# Designing a minibinder against a CdiI immunity protein

The target is a CdiI immunity protein domain-containing protein from Gemmataceae.

Target sequence: MLGLGQAMRADICSSDDYDTRDRLAAAIRTLGGVHESEWESLGVGLHRFHFPEGELSVFVDAWLVDIAGPDQLVQQVLQLISGRDHG

Starting minibinder: SFLSRATLRDIRVRLSGFADLVKEGLGEKVNFDVDGLMDVLLERNGPGEVTPEAAQEFLNRFLASVEKYARERGKEEVVEATRIFRAAIRV

Structure prediction before any mutation:
């Protein structure tokens, strides 16, 4: 597996922004993420997705949804979530 | 430097005691999964490398969410206990 540079973390949205959370889930599926594991306690959750490039983590707490993973993968997710709707 | 196994065990013990207080105040059906929390701590910070700073930041973020969870439900005794625990747990 080729190195993809640095890992990065990006804030996605507030935890009550369900539209953006749905777009995040859709982006992960579009990029080929395979759900690997899930942990949840007291409204705090961590979901891990496997990609050929490495692991993408989605962390949800009481205020914020954020992701962490390989730099290029995180950037691709952010581009898909941006809401551009064209063919 | 990385946290020792003894320090990680101490953190788990302290979290288990805190979880008992939270369950007492919020109800026994509340899911406070200490084993899972410790697993997340170890994996989020990289294989075999848990620094005091990384552990402290993760715990602070989790405990802030517990505090908000308790506050939203009007459980002020749990809110205060969480604030005290946050101030006391230093790694």
């Amino acid at each position: 597996m080729l190195g993809l540079g640095q890992a990065m973390r990006a804030d996605i949205c507030s935890s009550d922004d369900y539209d953006t959370r749905d777009r995040l889930a859709a982006a992960i599926r579009t990029l080929g993420g395979v759900h690997e594991s899930e942990w949840e306690s007291l409204g705090v959750g961590l979901h891990r997705f496997h990609f050929p490039e490495g692991e993408l983590s989605v962390f949800v707490d009481a205020w914020l949804v954020d992701i962490a993973g390989p730099d290029q993968l995180v950037q691709q997710v952010l581009q898909l979530i941006s809401g551009r709707d064209h063919g | 430097s990385f946290l020792s196994r003894a320090t990680l065990r101490d953190i788990r013990v302290r979290l288990s005691g805190f979880a008992d207080l939270v369950k007492e105040g919020l109800g026994e059906k509340v899911n406070f999964d200490v084993d899972g929390l410790m697993d997340v701590l170890l994996e989020r910070n990289g294989p075999g490398e848990v620094t005091p700073e990384a552990a402290q930041e993760f715990l602070n973020r989790f405990l802030a969410s517990v505090e908000k969870y308790a506050r939203e439900r009007g459980k002020e005794e749990v809110v205060e206990a969480t604030r005290i625990f946050r101030a006391a747990i230093r790694v």

All structures and binding effects described here are predicted by computation, and none has been measured in the laboratory.

## The binder's helix 3 and its surroundings

The first mutant combines D33E, in the binder's loop before helix 2, with F58W and Y69F in helix 3, and it ranks lower than the start. Neither design settles into a reliable position on the target, so contacts cannot explain the difference.

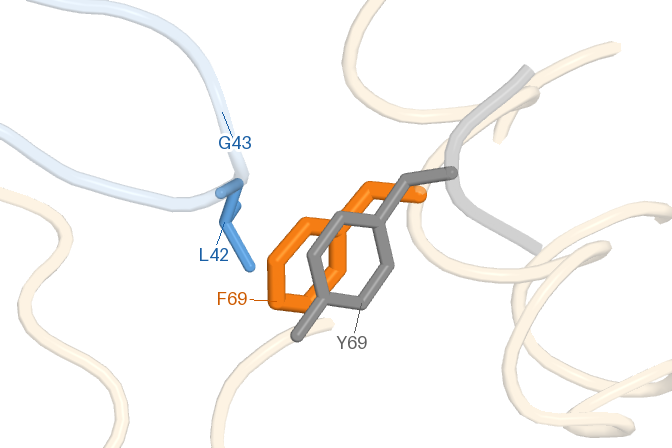
The Y69F swap beside target L42 and G43, with the old side chain gray, the new one orange and target residues blue. Here and below, any dashes link polar atoms that lie close in one sampled model; the text goes by what most predictions agree on, which may be fewer bonds.

With K68M, also in helix 3, predicted affinity is essentially unchanged. The methionine lies against target W63, as suits a flexible nonpolar chain beside an aromatic ring, but this brings no clear gain and the lysine stays.

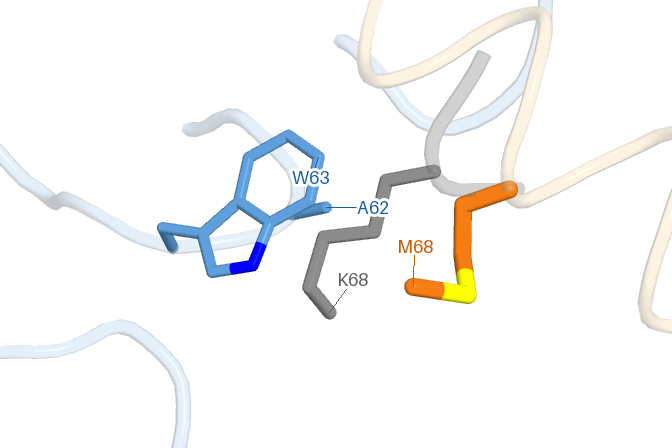
The K68M swap with target A62 and W63.

Pairing D33H in the loop with F62W in helix 3 gives a poorer predicted binder. One swap removes a charge and the other enlarges a ring, but the placement is still too uncertain to blame either.

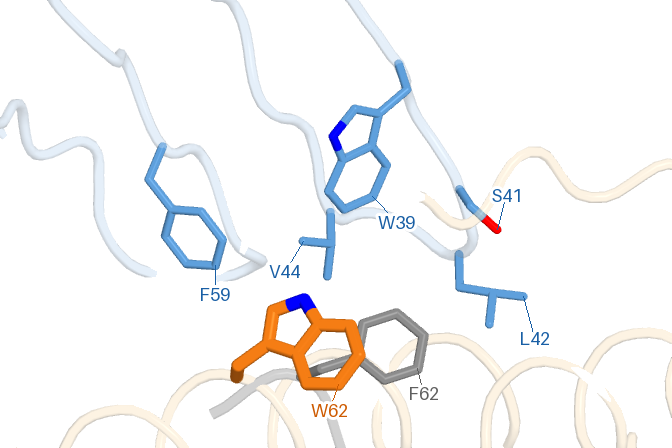
The F62W swap with target W39, S41, L42, V44 and F59.

The predicted effect of L37A in helix 2, with S65R and E72G further along the binder, is negative. Again there is no trustworthy complex to interpret, and the starting sequence remains the best design so far.

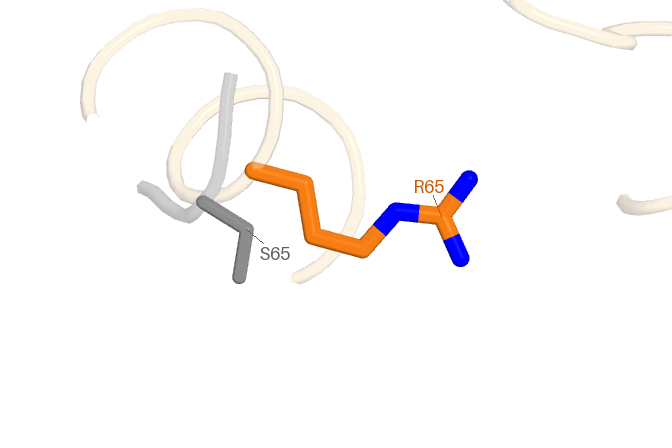
The S65R swap, with the old binder laid onto the new pose and no target residue near enough to draw.

## Helices 2 and 3 against the target's sheet and loops

V40I, in the binder's helix 2, ranks higher and becomes the best design so far. A defined interface now appears, with the isoleucine resting on L46 in a target strand. The extra carbon plausibly helps this design seat itself on a hydrophobic patch.

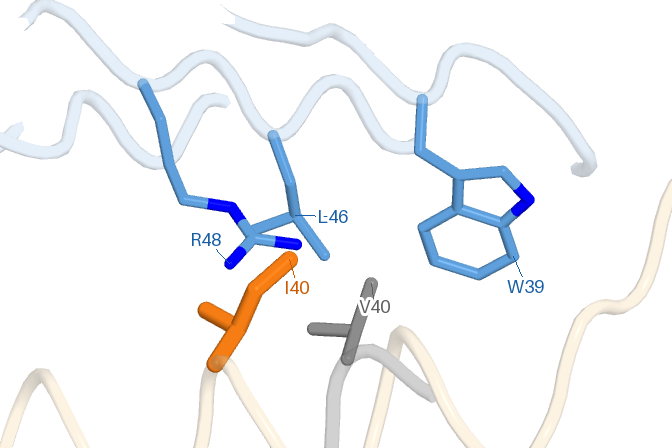
The V40I swap with target W39, L46 and R48.

Adding N45I in helix 2 and Y69D in helix 3 is expected to hurt badly. Binder N45 only grazes target R9, whereas Y69 covers target L42, and the mutant has no dependable docking. A short, charged aspartate seems a poor replacement for a ring on a leucine, though the swaps are not tested separately.

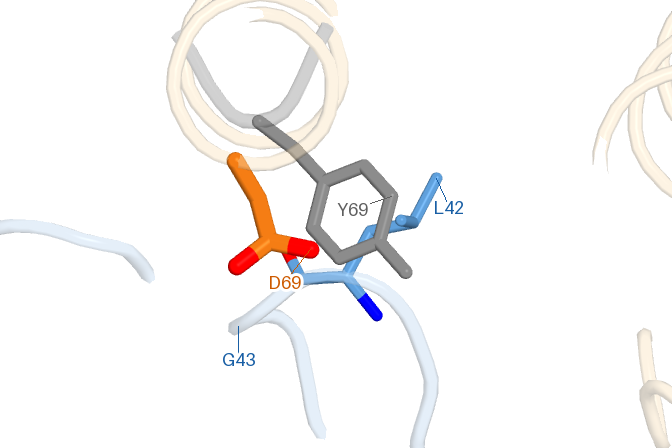
The Y69D swap with target L42 and G43.

Predicted affinity is far lower with I40P. The packing on target L46 disappears along with any well-defined complex. Proline lacks the amide hydrogen that a helix needs, so it probably distorts helix 2 as well as removing the isoleucine's contact.

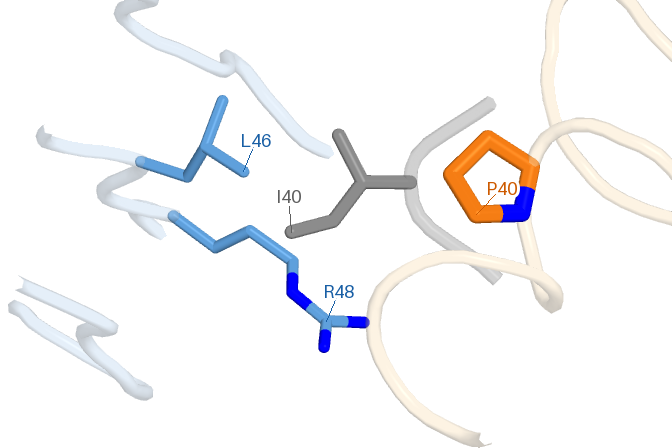
The I40P variant laid onto the earlier design's pose, with target L46 and R48.

S65Y, alone in helix 3, makes a much poorer predicted binder. The serine donates a hydrogen bond to the backbone of target A62, while the tyrosine version finds no reliable position. The likely reason is space, since a large ring cannot put its hydroxyl where serine does without pushing the proteins apart.

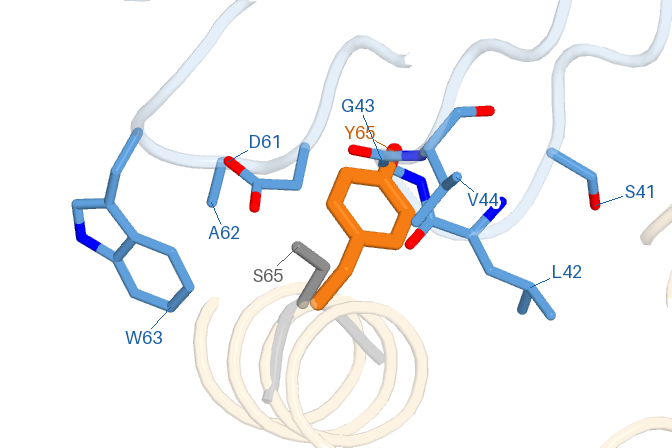
The S65Y variant laid onto the earlier design's pose, with target L42, D61, A62, W63 and their neighbors.

The mutant carrying N45D and A64V also ranks far lower. Binder N45 skims target R9 and binder A64 sits against target W63, but after the swaps the docking is uncertain. Aspartate might have suited the arginine, and a branched valine may crowd the tryptophan, but their effects cannot be separated. V40I is still the only swap retained.

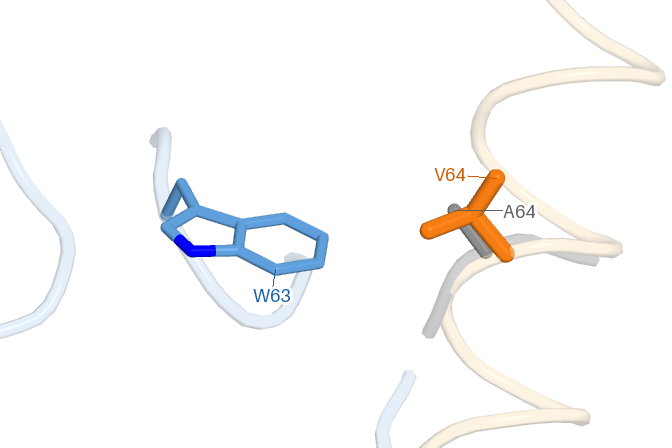
The A64V swap with target W63.

## Around target L42 and the edges of the interface

V66A, in the binder's helix 3, is expected to help and is carried forward. Both side chains touch target L42, so the interesting changes are in the binder's loop. N31 gives up a backbone hydrogen bond to target S41, and instead bonds to the backbone of target E40 and pairs backbone to backbone with L42. Binder D33 gains a backbone hydrogen bond to target W39, while binder V30 leaves L42. I infer that the smaller alanine lets the loop lie more neatly along the target strand.

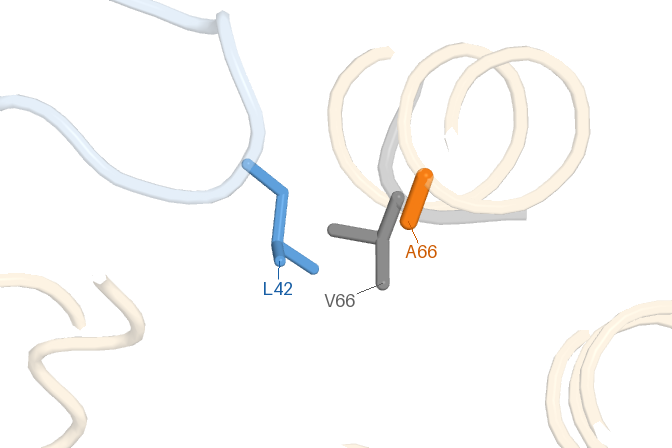
The V66A swap with target L42.

Together, I40V in helix 2, A70L in helix 3 and K75A in the following loop give a better predicted binder, and all are kept. The restored valine holds isoleucine's contacts with target W39 and L46 and also reaches F59, so isoleucine is not essential in this setting. Binder L70 newly brushes target L42, and position 75 has no lasting contact before or after. Elsewhere, binder S65 gains packing on target D61 and binder V22 loses L42. No single swap can claim the gain.

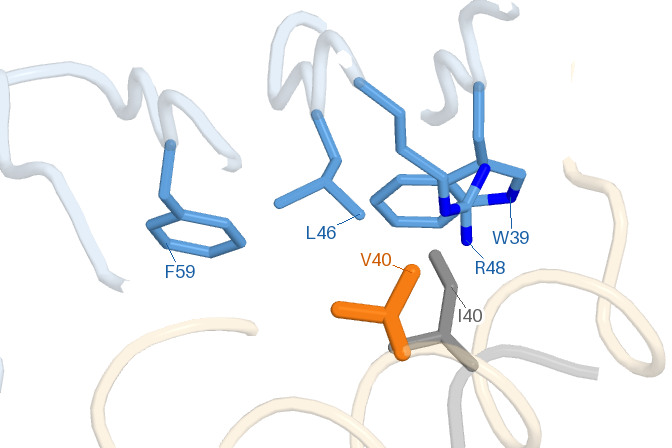
The I40V swap with target W39, L46, R48 and F59.

Predicted affinity is higher with T7E in helix 1 and G74D in the loop after helix 3, making this the best design so far. Neither position steadily touches the target, before or after, so direct contacts do not explain the result. Binder V30 returns to target L42, and binder R44 moves away from target L46 and the like charge of R9. Relief of that repulsion may contribute indirectly.

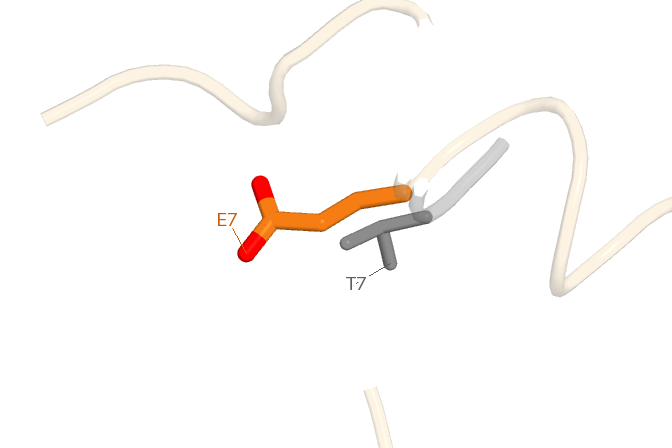
The T7E swap, with no target residue near enough to draw.

For A66V with K68R, both in helix 3, the predicted effect is strongly negative. Valine still meets target L42, while arginine keeps lysine's contact with target W63 but loses A62. Binder V22 and L37 pick up packing, yet binder N31 loses its hydrogen bonds to target E40 and L42 and returns to S41. This largely reverses the loop shift seen with V66A, which points toward the valine without clearing the arginine.

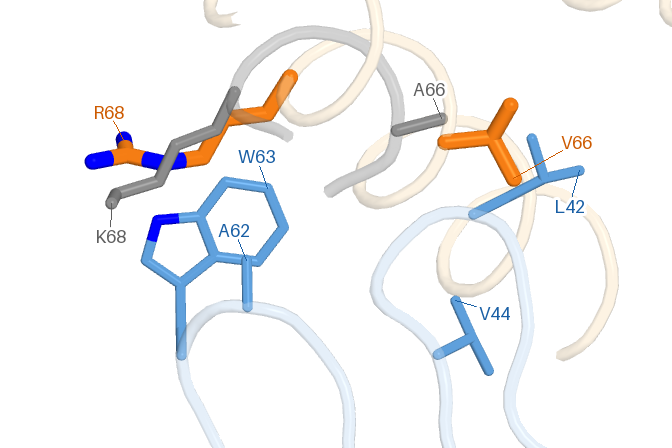
The K68R and A66V swaps with target L42, V44, A62 and W63.

## The center of the interface

F62S with S65M, in the binder's helix 3, ranks far lower. The phenylalanine nestles among target W39, S41, L42 and V44, and binder S65 lies on target D61 while bonding to the backbone of A62. The mutant has no convincing placement. Serine probably leaves the ring's hydrophobic site empty, and methionine is both bulkier than S65 and unable to donate its hydrogen bond.

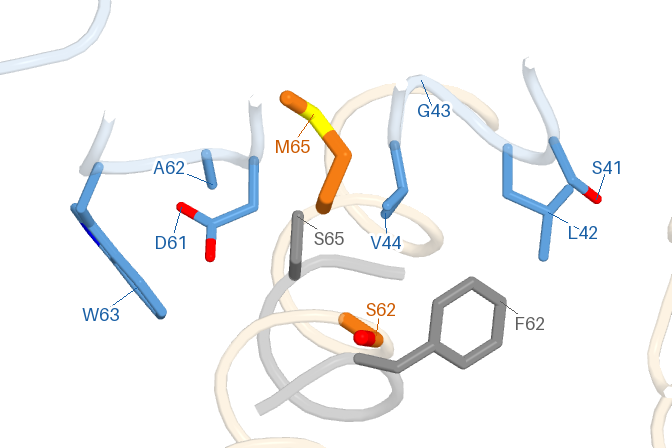
The S65M and F62S swaps with target S41, L42, V44, D61, A62 and their neighbors.

D39E and R44Q in helix 2, combined with L70A in helix 3, are expected to hurt greatly. Binder R44 forms a salt bridge with target D66, hydrogen-bonds to S57 and lies across F59 and A68, whereas the shorter, neutral glutamine merely grazes target L46. The other swaps lose faint contacts with target R48 and L42. Binder V30, N31 and V40 also shed contacts. The arginine looks like the main loss, although it is not changed alone.

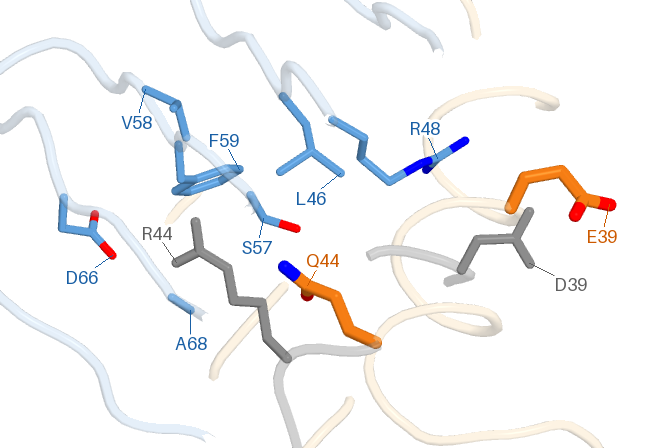
The R44Q and D39E swaps with target R48, S57, F59, D66, A68 and their neighbors.

## The binder loop beside target W39 to L42

Predicted affinity is much lower with N31Q and D33R in the loop plus Y69E in helix 3. Glutamine abandons asparagine's hydrogen bonds to target E40 and L42 and only brushes W39. Binder R33 still packs on W39, but trades the backbone bonds to target W39 and S41 for a bond to the backbone of E38. Binder E69 keeps target L42 but loses G43, and binder F32 moves from L42 to W39. The loop seems to have slipped out of register.

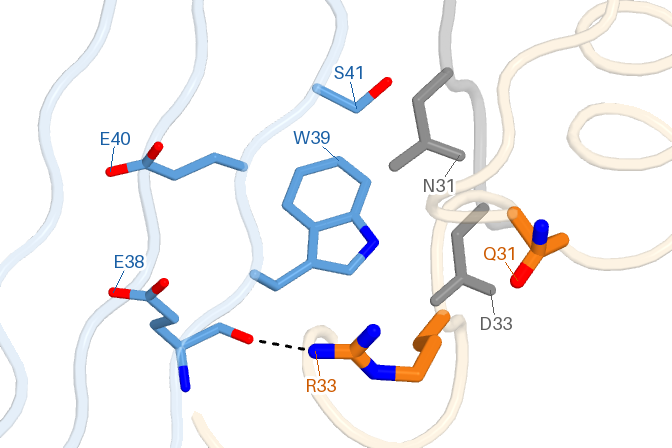
The D33R and N31Q swaps with target E38, W39, E40 and S41.

Combining F32H and D33R in the loop with Y69M in helix 3 yields a far poorer predicted binder. Beforehand, binder F32 and Y69 both pack on target L42 and binder D33 lies along the strand; afterward, no reliable complex forms. A more polar ring at 32 and the loss of a ring at 69 may leave the leucine poorly covered, but the charge reversal at 33 could matter too.

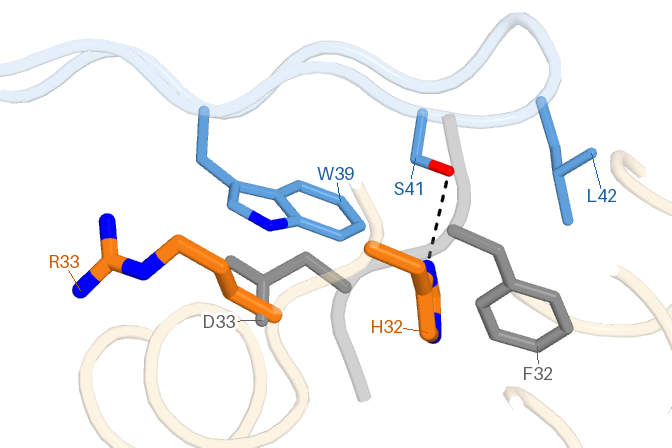
The D33R and F32H swaps with target W39, S41 and L42.

## What this target wants

The best design overall carries T7E, V66A, A70L, G74D and K75A, with valine back at position 40. It ranks far higher than the start and has a confidently predicted interface.

Its sequence: SFLSRAELRDIRVRLSGFADLVKEGLGEKVNFDVDGLMDVLLERNGPGEVTPEAAQEFLNRFLASAEKYLRERDAEEVVEATRIFRAAIRV

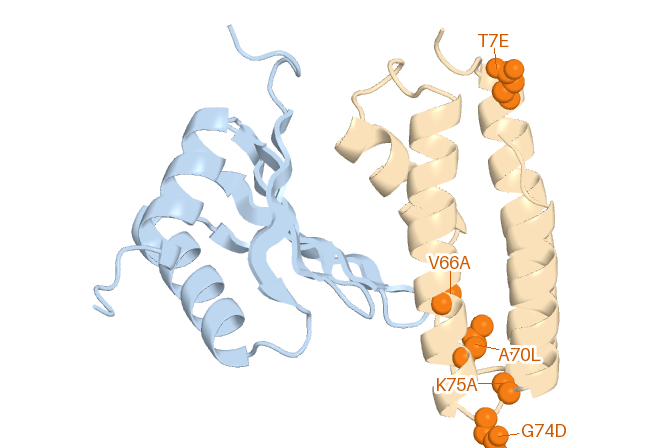
The whole final complex, with the target pale blue, the binder pale orange and side chains that differ from the start as orange spheres.

The predictions favor a hydrophobic collar around target L42, made of binder V30, F32, F62 and Y69, with a small alanine at 66. Beside it, binder N31 and D33 hydrogen-bond along target W39 to L42. Binder L37 rests on target W39, and position 40 suits a branched aliphatic side chain over W39 and L46.

Across the sheet, the favored design covers target F59 with binder F58, R44 and R61. Both arginines form salt bridges with target D66, binder R61 also pairs with target D61, and binder E43 pairs with target R48. Near target A62 and W63, the predictions favor a small hydrogen-bond donor at binder position 65, alongside A64 and K68.

The clearest things to avoid are proline at binder position 40, a bulky side chain at 65 and valine at 66. Mutants that remove binder R44, F62 or Y69, or alter the loop from 31 to 33, also rank lower, though that evidence comes only from combined swaps.